# Ranking Antibody Variants Against a DUF5666 Protein

The target is a DUF5666 domain-containing protein from Chromobacteriaceae.

Target sequence: MKHLKQASLLAIAMFAFCHAAWAAKPIEVGEDGETRIVLSGTVVGPVQSGSKADGTFFKAFHLKLAQALRFDDGGSCGEQELRSLPLNQGDMARYQGKRIQVRAKVFCQENRTGSYHLSDIEVL

Starting antibody Fv, numbered sequentially along each chain: VH: QVQLQQWGAGLLKPSETLSLTCAVYGGSLRGQAYSWIRQPPGKGLEWIGEIFSTGSTNYNPSLKSRVTMSVDTSKNQFSLKVSSVTAADTAVYFCARPGDDFPMMGVWGKGTTVTVSS VL: QSVLTQPPSASGTPGQRVSISCSGSSSNIGDDSVWWYQQLPGTAPKLLIFLNNYRPSGVPDRFSGSKSGTSASLAISGLRSEDEADYYCAADDDSLDMKVFGTGTKVTVL

The predicted pose of the binder on its target:
């Protein structure tokens, strides 16, 4: 009885803890665009989106993450789970295909993608 | 993991409006470009355009005057309309989005056959 | 004019290597990455190669891609009967402000 109860509680606690840990910790993104994070990933692209006619044209490399991260600004972009982010900076081509680590600002691009982008990128 | 289901009317008369819908399961609409692509019988793929959850769009210039895309974030759906159809619009129509590991069209719907009668 | 050009067909016997070319311009392949799709009969396209030479999870390493100048190539080594399909290259086009697909190549396994 004791061993069976302890095993059942351990299994329930492990499942609950794993689910809570993964779901409860989004990266908080400030609305001022000054939140900085450190990320690792592979530089991929370039990727083009938007339209020149609408002034929404955007072409950037992306940082492809090994595992998804959750972001939440509590505002326009909200909570999102992302496996890649645009590197919103013009000098990323030299890193194409390379695994890098960056320190960067993360901000909500509310007028085009409605998602999080990286800027002010420092390759570490 | 993310899946797309698509539906809409498959048989149209000339001058009618084609209307298709794509629903997203297992993921959010946010942050991704959702595309429509068509394939005429026995022919290649033609990109029609893309839309984001913000309503921002980019259309193939050769189709832009007849194409309207829309998004319903509350239903996790996006839609395509093509006005003034002709026999040249007969095709299989696909919706697509980026996959988990890459920023390009990696997850596709099964396709909807649209036939415009003579 | 803005369409990426591929040979209409390619063939090989099991175990051989087949290569498919994709010819573009400076406005697409020259400045942008290339991706490849496999389309089995009656199905939606499946992403096979992205960013010139990366494979999604589940794509065998006998598929490989490369790019040089305004051209790209898909290679299938160790050809198998299940590789019989249509293959399309794709890229962004900066001049047209759109995504473009190649003309397609039907691969036949003899």
């Amino acid at each position: 009885m004791k061993h069976l109860k302890q095993a059942s509680l351990l299994a329930i606690a492990m499942f609950a803890f794993c689910h809570a840990a993964w779901a409860a910790k989004p990266i908080e993104v400030g609305e001022d665009g000054e939140t900085r994070i450190v990320l690792s990933g592979t530089v991929v692209g370039p990727v083009q989106s938007g339209s020149k006619a609408d002034g929404t044209f955007f072409k950037a490399f992306h940082l492809k993450l090994a595992q998804a991260l959750r972001f939440d600004d509590g505002g326009s972009c909200g909570e999102q789970e992302l496996r890649s982010l645009p590197l919103n900076q013009g000098d990323m081509a030299r890193y194409q295909g390379k695994r890098i680590q960056v320190r960067a600002k993360v901000f909500c691009q509310e007028n085009r993608t409605g998602s999080y982008h990286l800027s002010d990128i420092e390759v570490l | 993991q993310v899946q797309l289901q698509q539906w809409g009317a498959g048989l149209l008369k000339p001058s009618e409006t084609l209307s298709l819908t794509c629903a997203v399961y297992g993921g959010s609409l946010r942050g991704q470009a959702y595309s429509w692509i068509r394939q005429p019988p026995g022919k290649g793929l033609e990109w029609i355009g893309e839309i984001f959850s913000t309503g921002s769009t980019n259309y193939n210039p050769s189709l832009k005057s007849r194409v309207t895309m829309s998004v319903d974030t509350s239903k996790n759906q996006f839609s395509l309309k093509v006005s003034s159809v002709t026999a040249a619009d007969t095709a299989v129509y696909f919706c697509a989005r980026p996959g988990d590991d890459f920023p390009m069209m990696g997850v596709w719907g099964k396709g909807t056959t649209v036939t415009v009668s003579s | 004019q803005s369409v990426l050009t591929q040979p209409p067909s390619a063939s090989g016997t099991p175990g051989q290597r087949v290569s498919i070319s994709c010819s573009g311009s400076s406005s697409n392949i020259g400045d942008d990455s290339v991706w490849w799709y496999q389309q089995l009969p009656g199905t939606a396209p499946k992403l096979l190669i992205f960013l010139n030479n990366y494979r999604p999870s589940g794509v065998p390493d006998r598929f490989s891609g490369s790019k040089s100048g305004t051209s790209a190539s898909l290679a299938i080594s160790g050809l198998r009967s299940e590789d019989e399909a249509d293959y399309y290259c794709a890229a962004d086009d900066d001049s047209l402000d759109m995504k473009v697909f190649g003309t397609g190549t039907k691969v036949t396994v003899l």

Every structure and effect here is computed rather than measured, and rests on how a predictive model rates the interface.

## 1. Light-chain D92Y

Q: What does D92Y, an aromatic replacement in light-chain CDR-L3, do?

A: It is predicted to destabilize the complex severely. Light-chain Asp92 rests against target Gln48 and hydrogen-bonds to its backbone. With tyrosine, no reliable binding arrangement emerges, perhaps because the ring lacks room. The starting design remains the template.

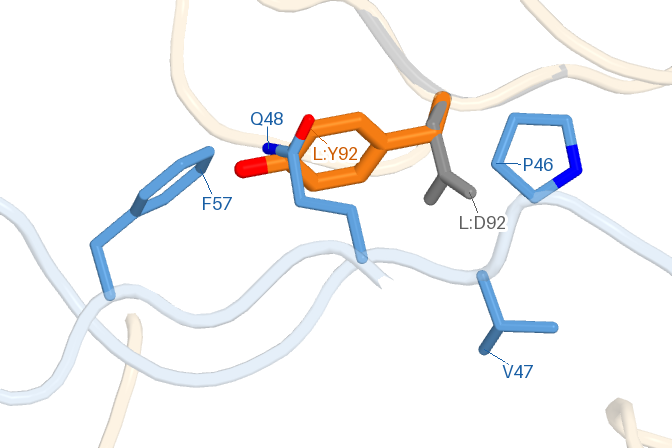
Light-chain D92Y overlaid on the template's pose, with the old side chain gray, the new one orange, and target Pro46, Val47, Gln48 and Phe57 blue. Only one of the repeated predictions is pictured each time, with dashes for its possible hydrogen bonds; the discussion ignores those that don't recur across predictions.

## 2. Light-chain D92K

Q: What if light-chain D92K reverses the charge there?

A: This variant ranks far lower. The template's contact with target Gln48 gives way to a complex that cannot be placed with confidence. Lysine's length, its charge or both could be responsible.

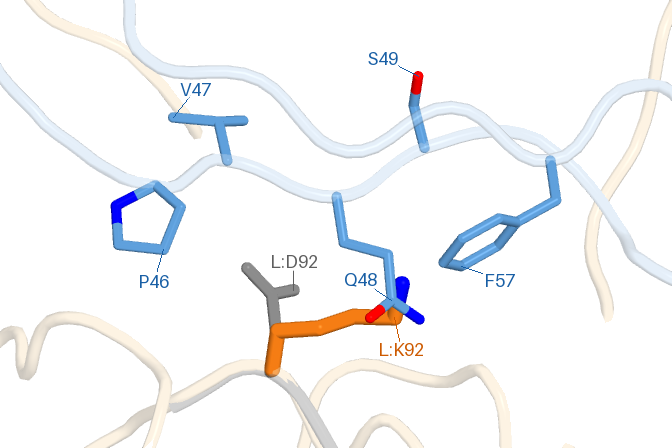
Light-chain D92K overlaid on the template's pose, near target Gln48, Ser49 and Phe57.

## 3. Light-chain D92S

Q: How does a small hydroxyl side chain, light-chain D92S, compare?

A: The modelled interface improves. Ser92 still lies against target Gln48, but hydrogen-bonds to its side chain instead of its backbone. Nearby, light-chain Asp94 meets target Phe57, and light-chain Asp97 adds hydrogen bonds to target Ser51 and the Ala53 backbone. A small, neutral residue may let the loop settle more snugly. This variant becomes the template.

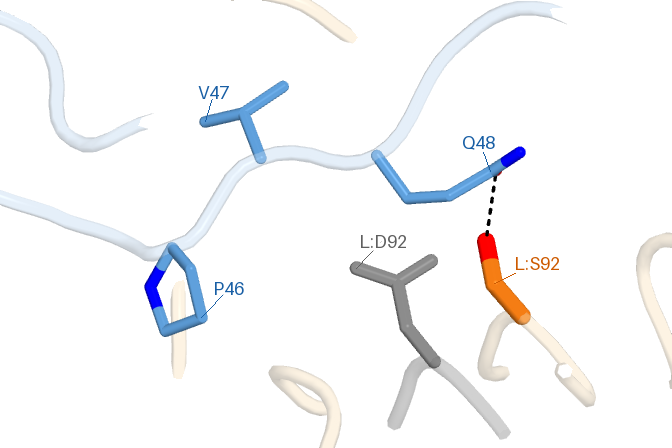
Light-chain D92S beside target Pro46, Val47 and Gln48.

## 4. Heavy-chain T54I

Q: What happens when heavy-chain T54I makes a CDR-H2 position nonpolar?

A: The predicted effect is negative. Thr54 touches target Arg112 and hydrogen-bonds to its backbone. Isoleucine spreads across target Asn111, Arg112 and Thr113, but has no hydroxyl for that bond. Heavy-chain Phe102 gains contacts while heavy-chain Arg30 and Pro103 lose some. The added packing apparently cannot cover the losses.

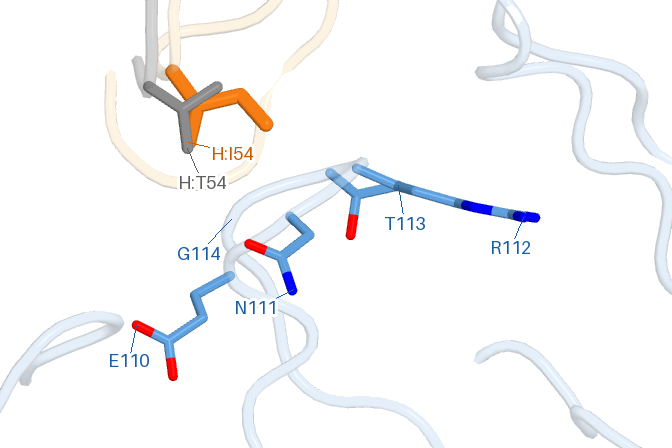
Heavy-chain T54I beside target Asn111, Arg112 and Thr113.

## 5. Heavy-chain D100K

Q: How does a charge reversal in CDR-H3, heavy-chain D100K, fare?

A: It ranks lower. Asp100 only grazes target Arg83, whereas the lysine brushes target Ser76, Glu110, Asn111 and Arg112, with the antibody docked differently. An acid plausibly suits the neighbourhood of Arg83 better than another positive charge.

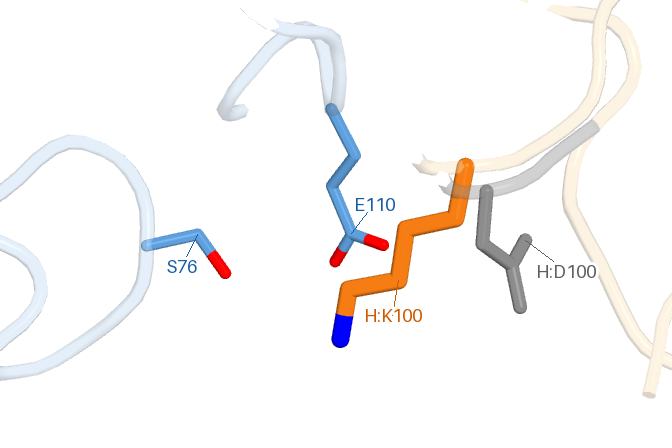
Heavy-chain D100K near target Ser76 and Glu110, with the template overlaid on the variant's pose.

## 6. Light-chain Y54R

Q: What follows from light-chain Y54R, which trades a CDR-L2 ring for a charge?

A: The modelled interface deteriorates sharply. Tyr54 leans on target Val44, and the arginine variant has no dependable pose to inspect. An aromatic ring probably covers that nonpolar side chain better than a flexible cation does.

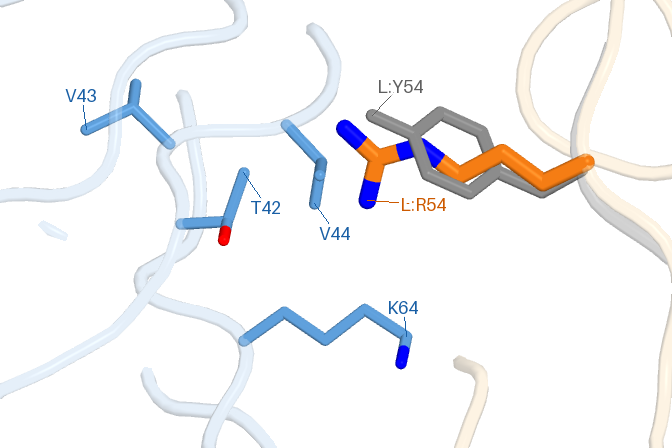
Light-chain Y54R overlaid on the template's pose, near target Thr42, Val44 and Lys64.

## 7. Heavy-chain S53N

Q: Where does heavy-chain S53N, a somewhat larger polar residue in CDR-H2, rank?

A: Lower than the template. Ser53 skims target Thr113, and asparagine makes only glancing contact with Thr113 and Gly114. Heavy-chain Phe52 reaches target Ser49, while light-chain Asp94 leaves target Phe57. These small shifts do not clearly explain the result.

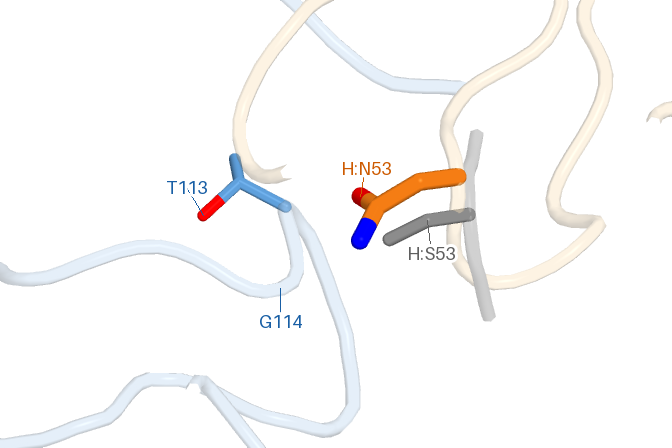
Heavy-chain S53N beside target Thr113 and Gly114.

## 8. Heavy-chain M104T

Q: What is the effect of heavy-chain M104T, which shortens a CDR-H3 side chain?

A: It is predicted to stabilize the complex. Neither methionine nor threonine consistently touches the target, so the effect looks indirect. Heavy-chain Phe102 now nestles against target Val44, Val47 and His62, although heavy-chain Asn58 loses its hydrogen bond to the target Gly50 backbone. Threonine may favor a loop shape that presents the ring. This variant is the new template.

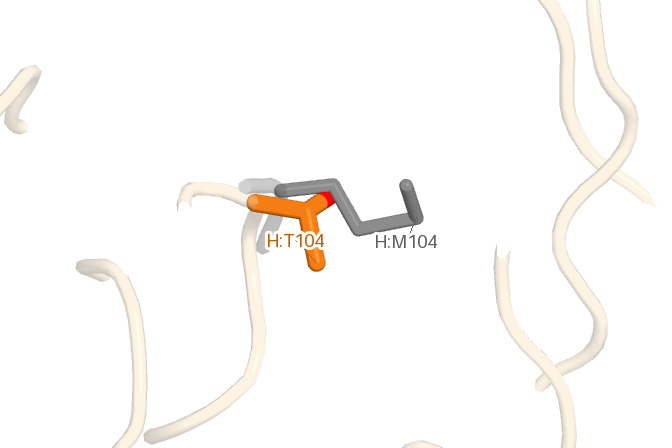
Heavy-chain M104T, with no target residue close enough to draw.

## 9. Light-chain S92T

Q: Light-chain S92T adds a single methyl group. Does it matter?

A: Yes, the predicted effect is strongly negative. Threonine still touches target Gln48 but lacks serine's hydrogen bond. Farther away, heavy-chain Ser56 gains a hydrogen bond to target Asp54, but heavy-chain Lys64 loses its salt bridge to that residue, and packing against target Arg112 and Gly50 thins. Branching next to the backbone may misalign the hydroxyl in a tight space.

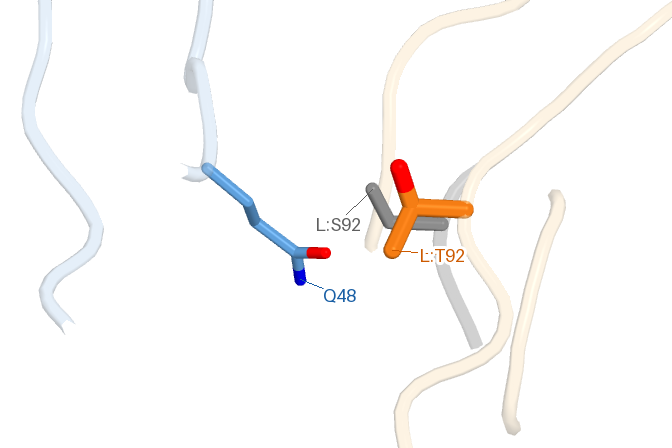
Light-chain S92T beside target Gln48.

## 10. Heavy-chain G31L

Q: What if heavy-chain G31L gives a CDR-H1 glycine a side chain?

A: The variant ranks much lower. Gly31 lies at the fringe of target Gln80 and Thr113 to Ser115, while leucine finds no lasting partner. Heavy-chain Phe52 exchanges target Arg112 and Thr113 for Gly50, and heavy-chain Thr54 loses its bond to the Arg112 backbone, though new hydrogen bonds form elsewhere. Glycine's size or flexibility may keep neighbouring CDR-H2 seated.

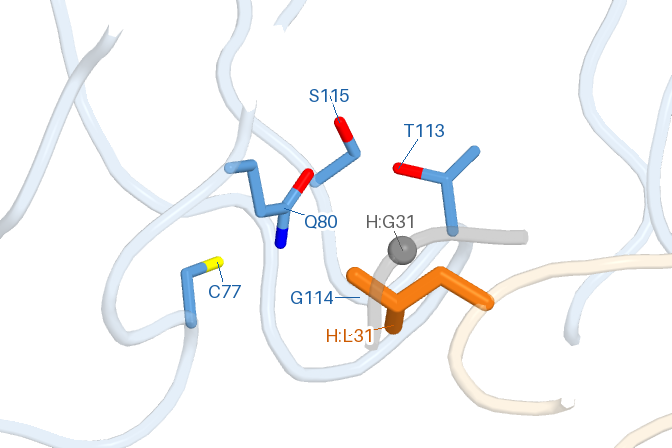
Heavy-chain G31L near target Cys77, Gln80 and Thr113 to Ser115.

## 11. Light-chain S92D

Q: How does the original aspartate behave in the present template, as light-chain S92D?

A: The modelled interface deteriorates. Serine's hold on target Gln48 disappears, and the aspartate merely brushes target Thr42. Light-chain Asp94 and Asp97 give up their respective links to target Phe57 and the Ala53 backbone, and heavy-chain Phe102 leaves target Val44. Serine is thus preferred in both backgrounds.

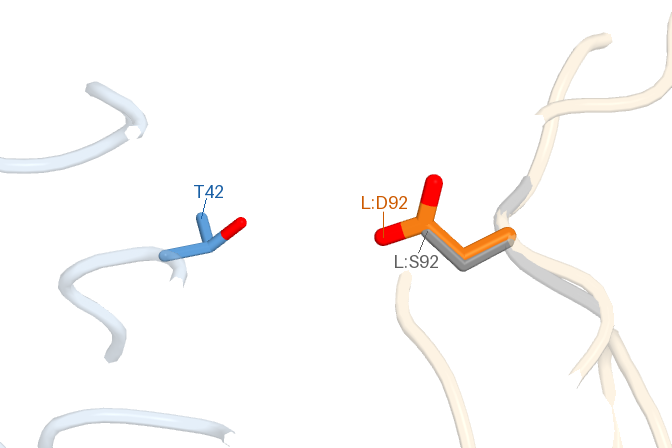
Light-chain S92D near target Thr42, with the template overlaid on the variant's pose.

## 12. Heavy-chain T54R

Q: What does a long, basic replacement, heavy-chain T54R, bring?

A: It is predicted to destabilize the complex. Threonine's hydrogen bond to the target Arg112 backbone gives way to faint contacts with target Ser76, Glu110, Arg112 and Gly114. Heavy-chain Phe52 also parts from Arg112, although hydrogen bonds appear elsewhere. Together with T54I, this suggests that the short, hydroxyl-bearing side chain matters.

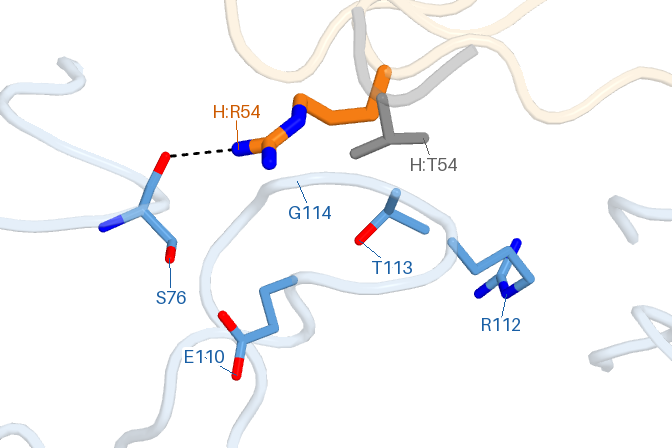
Heavy-chain T54R near target Ser76, Glu110, Arg112 and Gly114.

## 13. Heavy-chain R30T

Q: And the opposite exchange in CDR-H1, heavy-chain R30T?

A: Its predicted effect is negative. Arg30 hydrogen-bonds to the backbone of target Ser76 and Cys77 and lies along Cys77 and Gln80. Threonine keeps none of these contacts, presumably because it is too short to span the gap.

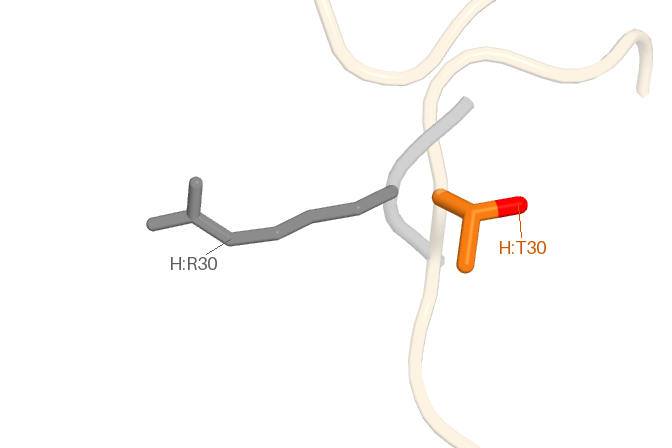
Heavy-chain R30T, with the template overlaid on the variant's pose and no target residue close enough to draw.

## 14. Light-chain D32E

Q: Light-chain D32E lengthens a CDR-L1 acid by one carbon. What results?

A: The modelled interface deteriorates greatly. Both acids form a salt bridge with target Lys59, so that contact alone does not explain it. Heavy-chain Phe52 and Ser56 leave target Arg112 for other partners, and heavy-chain Lys64 loses its salt bridge to target Asp54. Keeping the Lys59 pairing with a longer side chain may displace the antibody.

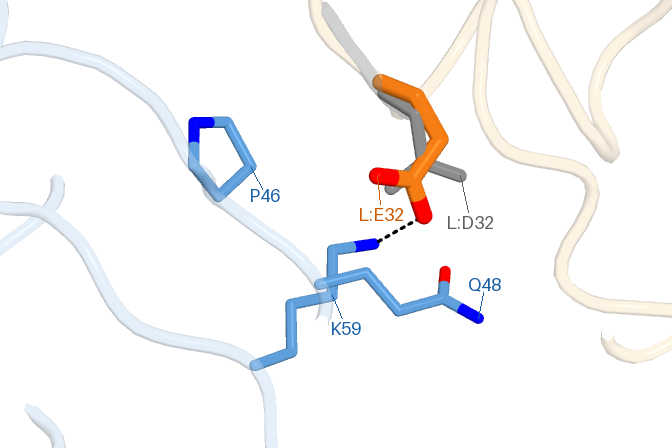
Light-chain D32E beside target Pro46, Gln48 and Lys59.

## 15. Light-chain L51V

Q: How does light-chain L51V, a smaller hydrophobic residue in CDR-L2, fare?

A: It ranks higher. Leucine contacts target Val44, while valine contacts both Val44 and Gly45. Light-chain Trp35 meets target Val47, the light-chain Asp31 backbone hydrogen-bonds to target Lys59, and heavy-chain Asn58 bonds to target Asp54. The light-chain Asp94 backbone loses its bond to target Lys52. The shorter side chain seems to allow a closer approach, and it is kept.

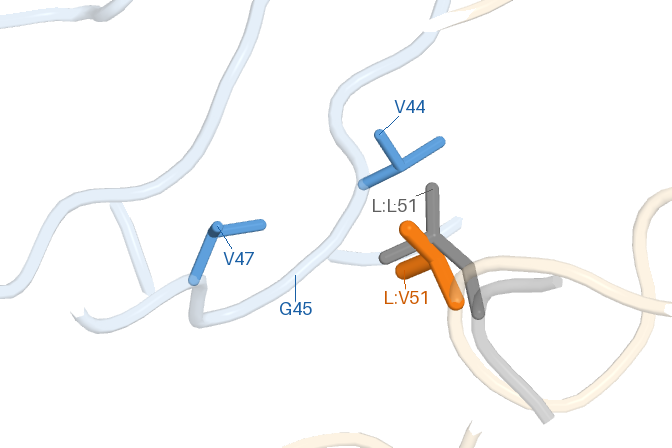
Light-chain L51V beside target Val44, Gly45 and Val47.

## What the predictions favor

The best design combines light-chain L51V+D92S with heavy-chain M104T. It ranks far higher than the start, and its interface is modelled with confidence.

Final sequence: VH: QVQLQQWGAGLLKPSETLSLTCAVYGGSLRGQAYSWIRQPPGKGLEWIGEIFSTGSTNYNPSLKSRVTMSVDTSKNQFSLKVSSVTAADTAVYFCARPGDDFPTMGVWGKGTTVTVSS VL: QSVLTQPPSASGTPGQRVSISCSGSSSNIGDDSVWWYQQLPGTAPKLLIFVNNYRPSGVPDRFSGSKSGTSASLAISGLRSEDEADYYCAASDDSLDMKVFGTGTKVTVL

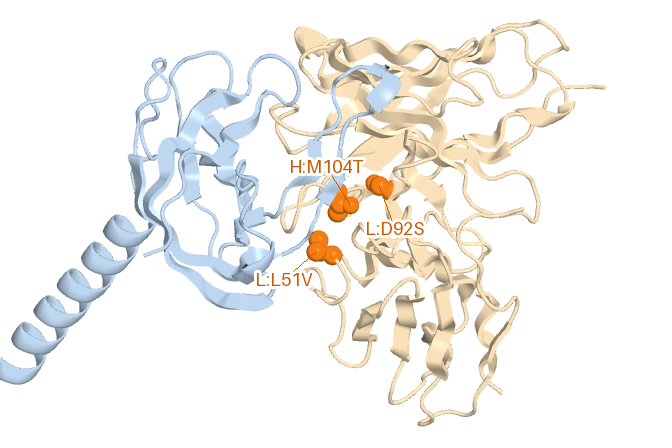
The whole final complex, with the target pale blue, the antibody pale orange, and side chains that differ from the start as orange spheres.

Around target Val44 to Val47, the predictions favor close nonpolar packing: a compact valine at light-chain 51, with rings from light-chain Tyr54, light-chain Trp35 and heavy-chain Phe102. Threonine at heavy-chain 104 appears to help indirectly.

The favored polar contacts depend on reach. Target Gln48 is best served by a small, unbranched serine at light-chain 92, target Lys59 by aspartate at light-chain 32, and the target Arg112 backbone by threonine at heavy-chain 54. A long arginine at heavy-chain 30 extends to target Gln80. The final model also has salt bridges from heavy-chain Lys64 and Asp101 to target Asp54 and Arg83, respectively, though no variant tests them directly.

The predictions argue against bulk or branching at light-chain 92, larger residues at heavy-chain 31, 53 and 54, and positive charge at light-chain 54 or heavy-chain 100. Even conservative replacements call for care, since one extra carbon at light-chain 32 or 92 sharply worsens the modelled interface.